The target is an XRE family transcriptional regulator from Terriglobia, possibly just one domain of the full protein.

Target sequence: MTFDDLRARLISNLRLRVRSGEVTERSLARLTGVSQPHLHHILKGKRKLSLEMADLILRRLDMSVVDLLSPEELRERRPHR

The binder is an antibody Fv with a heavy chain (HC) and a light chain (LC), each numbered sequentially.

Starting design: VH: EVQLVESGGGLVQPGKSLKLSCEASGFKISDDSMHWVRQAPGRGLESVAYINRDIDLTKYADAVKGRFTVSRDNAKNLLFLQMNILKSEDTAMYYCARKELRALYWGQGTMVTVSS VL: DIQMTQSPSSLPASLGDRVTINCQASQDVSNKLNWYQQKPGKAPKLLIYYLINLEDGVPSRFSGSGSGRDSSFTISSLESEDIGSYYCQQGFSFLTTFGPGTKLEIK

The predicted pose of the binder on its target:
Amino acid sequence: MTFDDLRARLISNLRLRVRSGEVTERSLARLTGVSQPHLHHILKGKRKLSLEMADLILRRLDMSVVDLLSPEELRERRPHR
Amino acid sequence: EVQLVESGGGLVQPGKSLKLSCEASGFKISDDSMHWVRQAPGRGLESVAYINRDIDLTKYADAVKGRFTVSRDNAKNLLFLQMNILKSEDTAMYYCARKELRALYWGQGTMVTVSS
Amino acid sequence: DIQMTQSPSSLPASLGDRVTINCQASQDVSNKLNWYQQKPGKAPKLLIYYLINLEDGVPSRFSGSGSGRDSSFTISSLESEDIGSYYCQQGFSFLTTFGPGTKLEIK
Repeated sequence: MTFDDLRARLISNLRLRVRSGEVTERSLARLTGVSQPHLHHILKGKRKLSLEMADLILRRLDMSVVDLLSPEELRERRPHR
Repeated sequence: EVQLVESGGGLVQPGKSLKLSCEASGFKISDDSMHWVRQAPGRGLESVAYINRDIDLTKYADAVKGRFTVSRDNAKNLLFLQMNILKSEDTAMYYCARKELRALYWGQGTMVTVSS
Repeated sequence: DIQMTQSPSSLPASLGDRVTINCQASQDVSNKLNWYQQKPGKAPKLLIYYLINLEDGVPSRFSGSGSGRDSSFTISSLESEDIGSYYCQQGFSFLTTFGPGTKLEIK
């Protein structure tokens, strides 16, 4: 798994939260300190999400990298494959 | 050793107030989001309140919104639930819970009985 | 609000039975679905986190499967100490929600 993979999963998680109504793009922008237009472009895939911004988003949404792992990958975090 | 110990429960009349406390040990309360969850006798688990670890964000169940306030004292490692305008339907065991990996780790609870 | 449902609400079973409890979420909660056991007079105890992961110290006869919309919890061979109530819980939203619970009883 690469950092690009984790970034893509975070974007997918954010899209899910917006689609489900857990947050709006406006409230997500407010919580993270990212401008709403910038966040919109990130969610549409028109701008790249920086590592610094990804970390801030994770912290502000009460998440960690573990939230981006599949159940199987989480079971394998001490791998013996 | 991680522990959560709730206190402040008791018998109280409707319309009165009560403040619950939760003392955390073995971790810093400022590092984790914290929850209050209640269970009426013979009933299921019901979330009451949430407080975010990083930002000034609280959430409340509709049944308690406007009456209950969650807060914490990070220096003393304490979580609080101020319960105002208590109703008989607030009668329940109240649990303090720590969130880790999207799962909850619970204290033993403190009983609140709202009755005339 | 994410609504959680469970079935059955009550489950009479015999020792040694394989028992399964189902949980459904009103929306996709990703892998943020957990299972708790509660014995009478005790606080809930975490059994399964993130759909399938066994908490340390939990017997291997317990397992979880499914998705963030439809999850199942299974006890492969029921033992007398497994009697109690079982709750699913979503941790996707800030304010978490629980299923209504399943009371597991010896018949």

The site is largely helical. The HC starts out facing the target's Arg59, Arg60 and the loop at Asp62, while the LC spans the region from Leu16 to Glu22 and the one from Asp67 to Arg75. Binder residues always carry HC or LC here; untagged residues are the target's.

All structures and outcomes below are model predictions, not experimental results. Each candidate adds a mutation to the reference, the best design so far, and is compared with it.

Q: Is predicted binding gained or reduced with LC D28W?

A: Reduced, in the model. LC Asp28, in CDR-L1, rests against Leu16, and tryptophan does the same without finding a new partner. Meanwhile LC Lys32 loses its hydrogen bond to the Asp67 backbone. The bulky ring may disturb the loop for little return, and the starting design remains the reference.

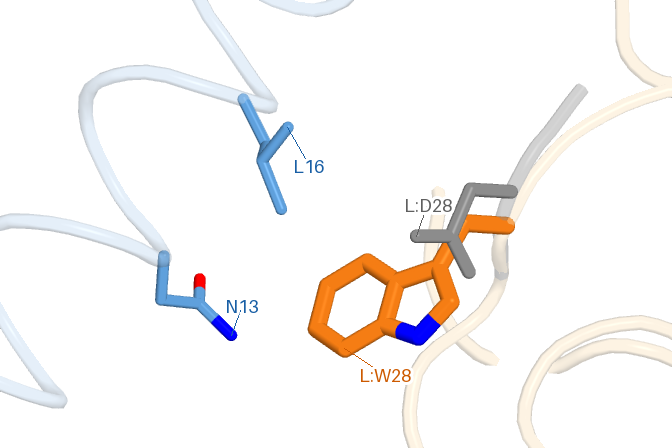
LC D28W beside Asn13 and Leu16, with the old side chain gray, the new one orange and target residues blue. Here and below, any dashes link polar atoms that lie close in one sampled model; some don't hold up in repeat predictions, and the text doesn't count them.

Q: How does modelled binding shift, if at all, with LC N31M?

A: The prediction hardly shifts. LC Asn31, in CDR-L1, hydrogen-bonds to the Leu69 backbone and touches Pro71. Methionine gives up that bond and lies against Ser70 and Pro71. LC Lys32 also loses its bond to the Asp67 backbone and sits near the like-charged Arg17. Added packing may offset these costs, and the mutation is not kept.

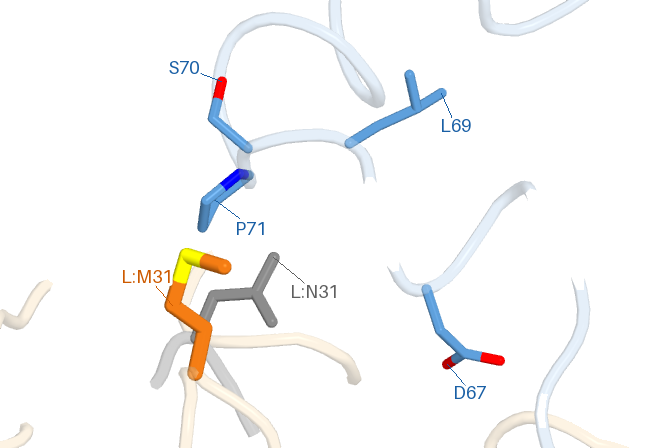
LC N31M with Asp67, Leu69, Ser70 and Pro71.

Q: Does LC F92G bring about stronger predicted binding than the reference?

A: No, predicted binding weakens. LC Phe92, in CDR-L3, lays its ring against Leu16 and Arg17, while its backbone hydrogen-bonds to Arg17. Glycine retains the backbone bond but has no side chain to cover those residues, which suggests that the ring's packing matters.

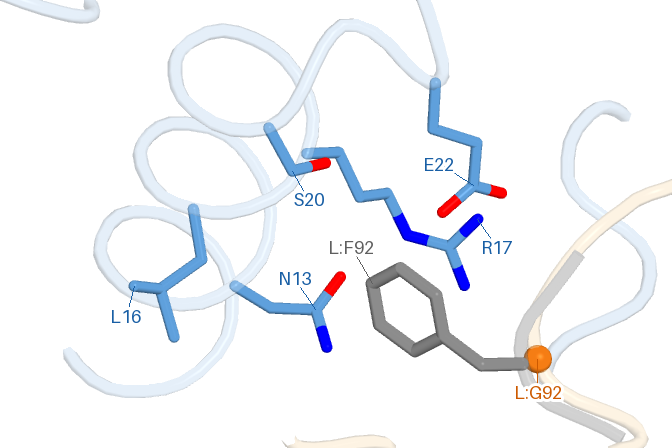
LC F92G with Asn13, Leu16, Arg17, Ser20 and Glu22.

Q: For predicted binding, is LC F92I an improvement or a regression?

A: A predicted regression. Isoleucine preserves the backbone bond and the Leu16 contact, but not the packing against Arg17. Farther off, LC Leu51, LC Ile52 and LC Asn53 lose contact with Pro71, Arg75 and Leu74, respectively. Hydrophobicity alone seems insufficient, perhaps because a flat ring lies better along an arginine. LC Phe92 stays.

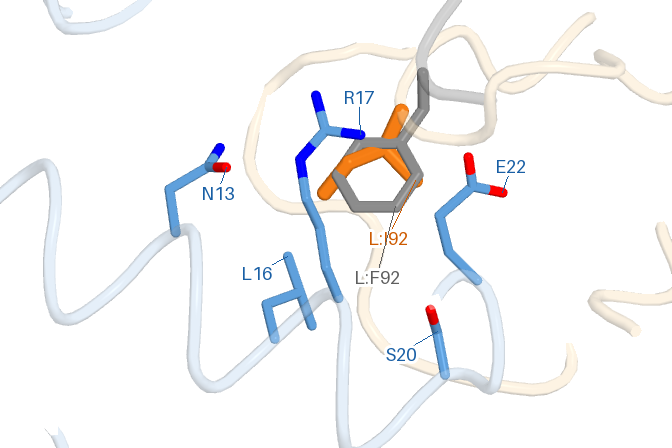
LC F92I with Asn13, Leu16, Arg17, Ser20 and Glu22.

Q: Is computed binding gained or reduced with HC Y50Q?

A: Reduced, by the computation. HC Tyr50, in CDR-H2, hydrogen-bonds to Asp62, whereas glutamine only grazes it. New contacts elsewhere, including a salt bridge from LC Asp56 to Arg78, do not compensate. Glutamine can donate hydrogen bonds, but probably lacks the reach and rigidity needed here.

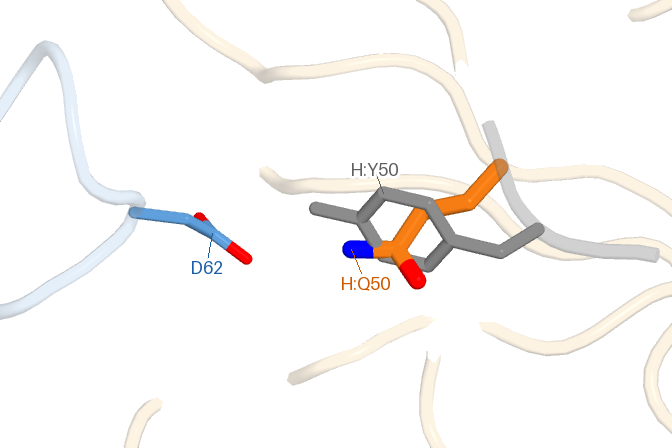
HC Y50Q beside Asp62.

Q: Which way, if any, does predicted binding move with LC Y50E?

A: The prediction moves downward. LC Tyr50, in CDR-L2, hydrogen-bonds to Asp67 and leans on Leu74. Glutamate does neither and brings a negative charge close to Asp67. LC Asn31 also loses Pro71, and LC Lys32 its bond to the Asp67 backbone. Repulsion and the missing tyrosine contacts probably both contribute.

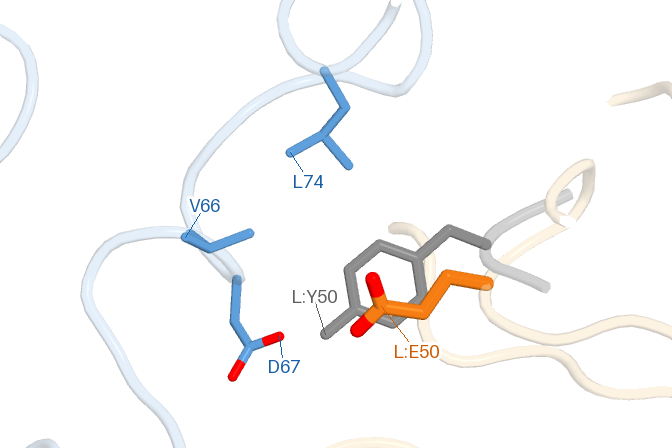
LC Y50E with Val66, Asp67 and Leu74.

Q: Is LC S30G expected to bind more strongly than the reference?

A: No, its expected binding about matches the reference. LC Ser30, in CDR-L1, only brushes Leu16, and glycine makes no lasting contact. HC Asp54 slips off Arg59 without evident cost. The serine appears to contribute little, and the reference is unchanged.

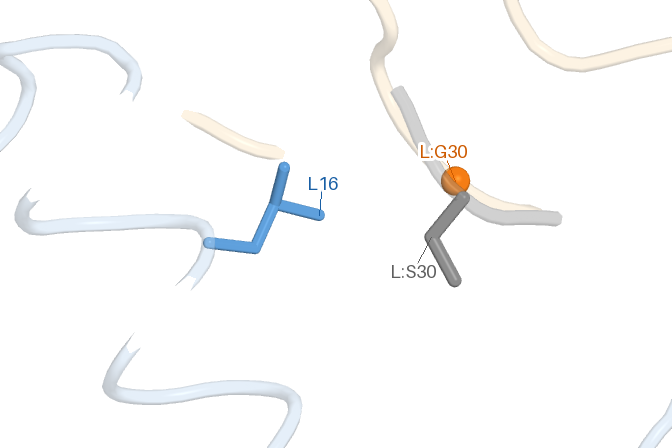
LC S30G beside Leu16.

Q: In modelled binding, is HC R53Y an improvement or a regression?

A: A modelled improvement, and this candidate becomes the reference. HC Arg53, in CDR-H2, forms a salt bridge with Asp62 and a hydrogen bond to the Met63 backbone. Tyrosine replaces these with packing against Asp62, while HC Lys99 gains a bond to that residue's backbone and LC Asn53 loses Leu74. Since HC Lys99 already pairs with Asp62, another positive charge may be worth less than a ring that lets the lysine settle.

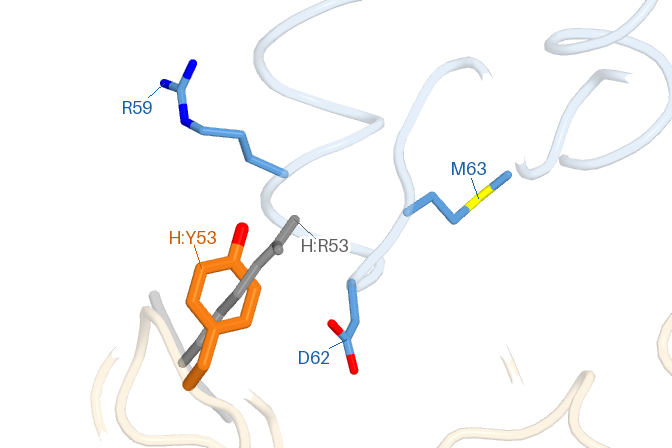
HC R53Y with Arg59, Asp62 and Met63.

Q: Does LC N53L gain or lose predicted binding?

A: Neither; the prediction is essentially unchanged. In the new reference, LC Asn53 of CDR-L2 touches Arg75, and leucine extends this to Leu74. LC Lys32 gains a salt bridge with Asp67, but LC Tyr49 loses Leu74 and HC Lys99 loses its bond to the Asp62 backbone. The changes seem to cancel, and leucine is not adopted.

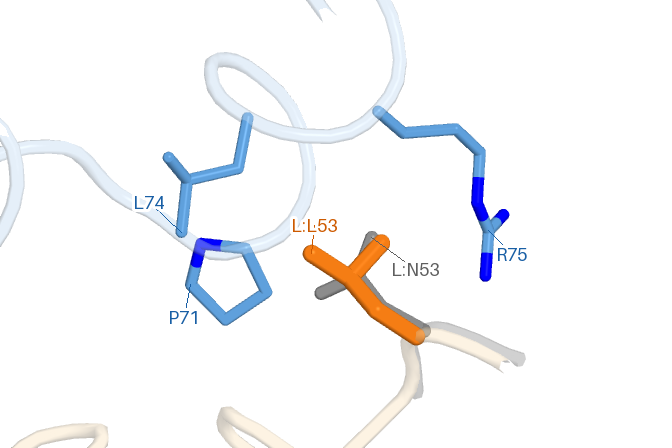
LC N53L with Pro71, Leu74 and Arg75.

Q: How does computed binding shift, if at all, with HC D54E?

A: There is no real computed shift. HC Asp54, in CDR-H2, now scarcely reaches Arg59 and Arg60, and the longer glutamate forms salt bridges with both. The contacts do not explain why this brings no benefit, though exposed charge pairs often gain little over contact with water. The aspartate stays.

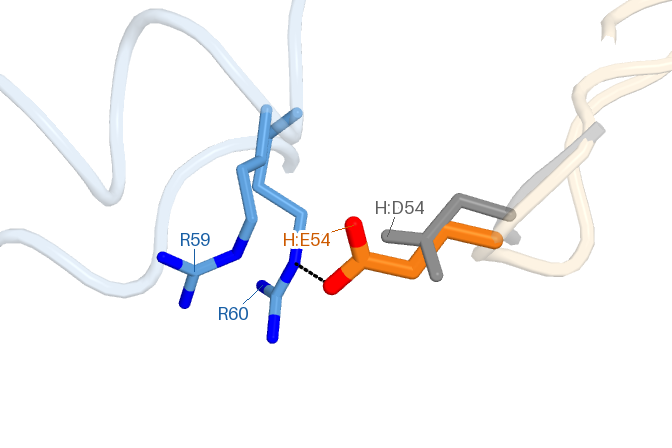
HC D54E with Arg59 and Arg60.

Q: Does HC L101R produce stronger modelled binding than the reference?

A: No, modelled binding weakens. HC Leu101, in CDR-H3, sits against Val66, while arginine finds no stable partner. HC Lys99 loses its bond to the Asp62 backbone and LC Tyr49 loses Leu74, although LC Gln27 gains a bond to Ser20. A long, charged side chain is probably a poor match for the nonpolar valine.

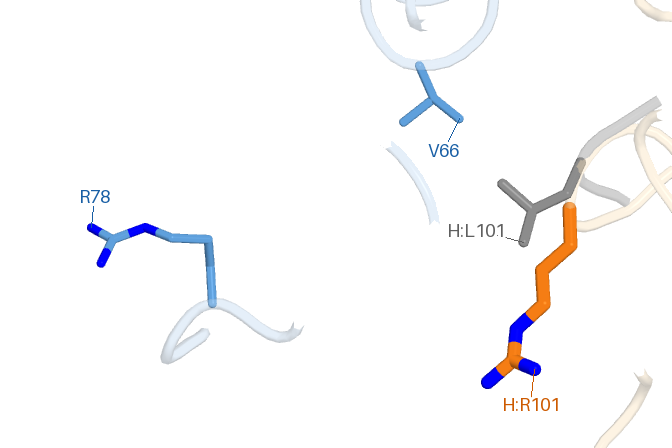
HC L101R with Val66 and Arg78.

Q: Is LC Q27W a predicted improvement or regression in binding?

A: Neither; it is predicted to perform on par. LC Gln27, in CDR-L1, touches Ser20, and so does tryptophan. Elsewhere, HC Glu100 forms a salt bridge with Arg78 and HC Leu101 packs against that arginine, with no net benefit. A small polar partner may offer the large ring little, and glutamine is retained.

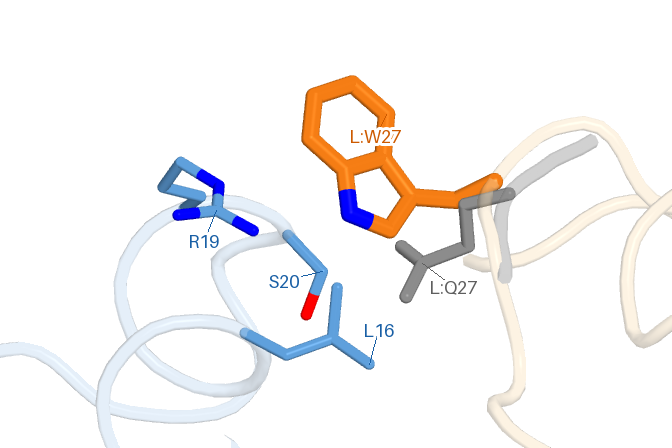
LC Q27W with Leu16, Arg19 and Ser20.

Q: Is expected binding gained or reduced with LC N53Q?

A: Neither; it is expected to stay about level. Glutamine trades the Arg75 contact of LC Asn53 for a hydrogen bond to the Leu74 backbone and packing against Pro79. CDR-L1 gains bonds to the Val66 and Asp67 backbones but loses packing on Ser20 and Pro71, and HC Leu101 leaves Val66. With leucine also neutral, this position seems tolerant. The reference stands.

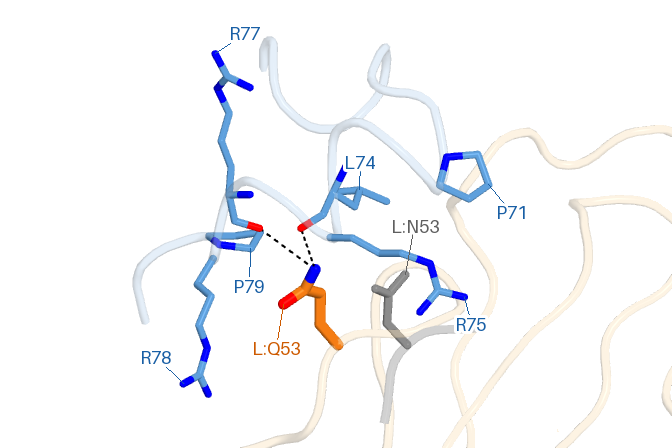
LC N53Q with Pro71, Leu74, Arg75, Arg77, Arg78 and Pro79.

Q: What shift in predicted binding, if any, comes with HC K99H?

A: The prediction shifts sharply downward. HC Lys99, in CDR-H3, holds Asp62 through a salt bridge and a bond to its backbone. Histidine, shorter and mostly uncharged, merely touches it. HC Tyr53 also loses Asp62 and LC Asn31 loses Pro71, while LC Lys32 swaps its bond to the Asp67 backbone for a salt bridge. The lysine's charge and reach appear to anchor the interface.

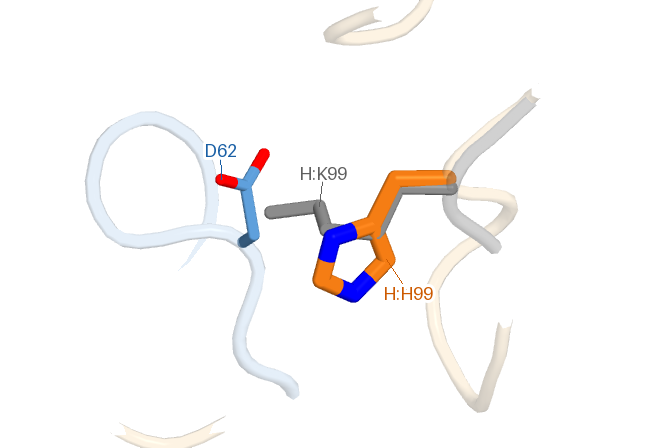
HC K99H beside Asp62, with the old binder laid onto the new pose.

Q: Does LC N31S bring about stronger computed binding than the reference?

A: Yes, stronger binding is predicted, and this candidate becomes the reference. LC Asn31 by now only packs against Pro71, and serine does the same, so the contacts do not explain the gain. Given that methionine was neutral, a small side chain may simply fit more comfortably beside the proline.

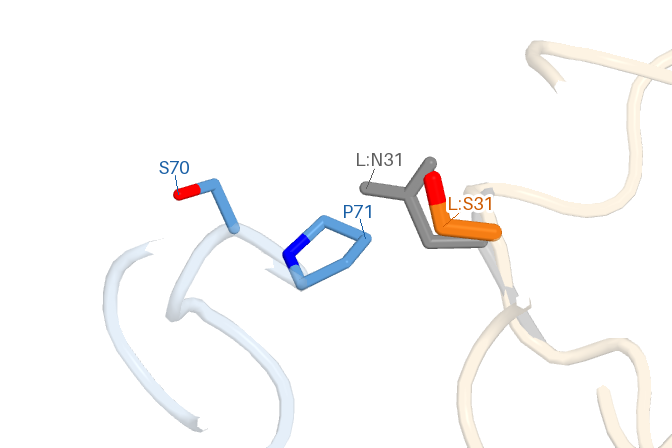
LC N31S with Ser70 and Pro71.

Q: For expected binding, is HC Y50S an improvement or a regression?

A: An expected regression. Serine loses the hydrogen bond from HC Tyr50 to Asp62 and makes no consistent target contact. HC Asp54 also loses the salt bridge to Arg60 that it has in this reference, while LC Phe92 picks up Asn13. As with glutamine, a polar group seems of little use without tyrosine's reach, so the tyrosine stays.

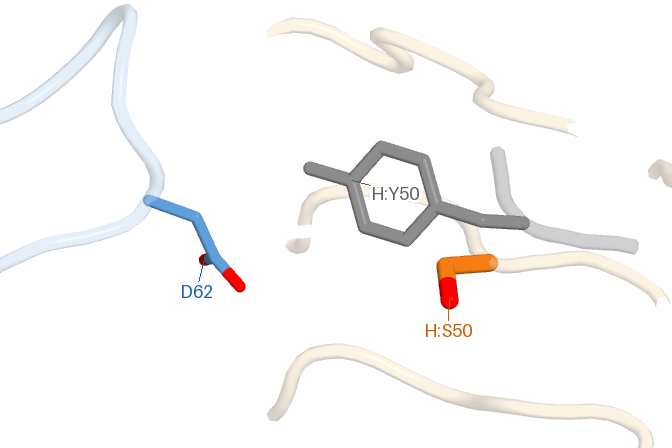
HC Y50S beside Asp62.

Q: Is modelled binding gained or reduced with LC K32Y?

A: Gained, in the model, and the mutation is kept. LC Lys32, in CDR-L1, packs against Asp67 and hydrogen-bonds to its backbone. Tyrosine preserves both interactions and adds a hydrogen bond to Asn13. LC Gln27 gains a bond to Ser20 and LC Tyr49 meets Arg78, though HC Asp54 loses its Arg60 salt bridge. Tyrosine probably helps by linking separate parts of the site, and perhaps by removing a positive charge near Arg17.

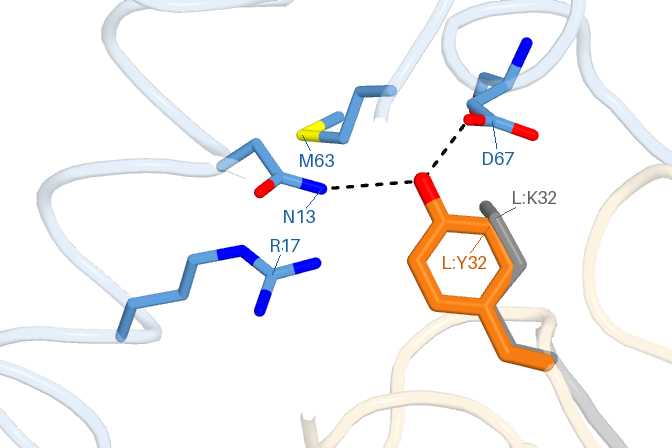
LC K32Y with Asn13, Arg17, Met63 and Asp67.

The best design overall carries HC R53Y + LC N31S + LC K32Y. It is predicted to bind far better than the starting design, and its modelled interface is confident.

Final design: VH: EVQLVESGGGLVQPGKSLKLSCEASGFKISDDSMHWVRQAPGRGLESVAYINYDIDLTKYADAVKGRFTVSRDNAKNLLFLQMNILKSEDTAMYYCARKELRALYWGQGTMVTVSS VL: DIQMTQSPSSLPASLGDRVTINCQASQDVSSYLNWYQQKPGKAPKLLIYYLINLEDGVPSRFSGSGSGRDSSFTISSLESEDIGSYYCQQGFSFLTTFGPGTKLEIK

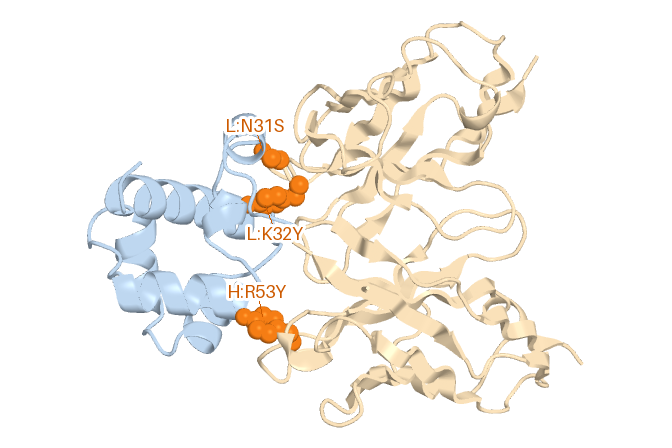
The whole final complex, with the target pale blue, the binder pale orange and the side chains that differ from the start as orange spheres.

Q: What does this target want from a binder?

A: At Asp62, the predictions favor a long, positively charged HC Lys99 and the far-reaching hydroxyl of HC Tyr50, with HC Ser33 also hydrogen-bonding there. They prefer tyrosine to arginine at HC 53, although that ring has no steady contact in the final model and may act indirectly.

Around Asp67, they favor tyrosines that both pack and hydrogen-bond: LC Tyr50, which also covers Leu74, and LC Tyr32, which also reaches Asn13. HC Arg102 supplies a salt bridge to Asp67 in the final model, but is untested by mutation. Elsewhere they favor an aromatic LC Phe92 over Leu16 and Arg17, a nonpolar HC Leu101 against Val66, and a small LC Ser31 beside Pro71.

The predictions argue against histidine at HC 99, shorter side chains at HC 50, an acid at LC 50, loss of the ring at LC 92, arginine at HC 101 and tryptophan at LC 28. The substitutions tried at LC 27, LC 30, LC 53 and HC 54 make little predicted difference, even when they add contacts or salt bridges.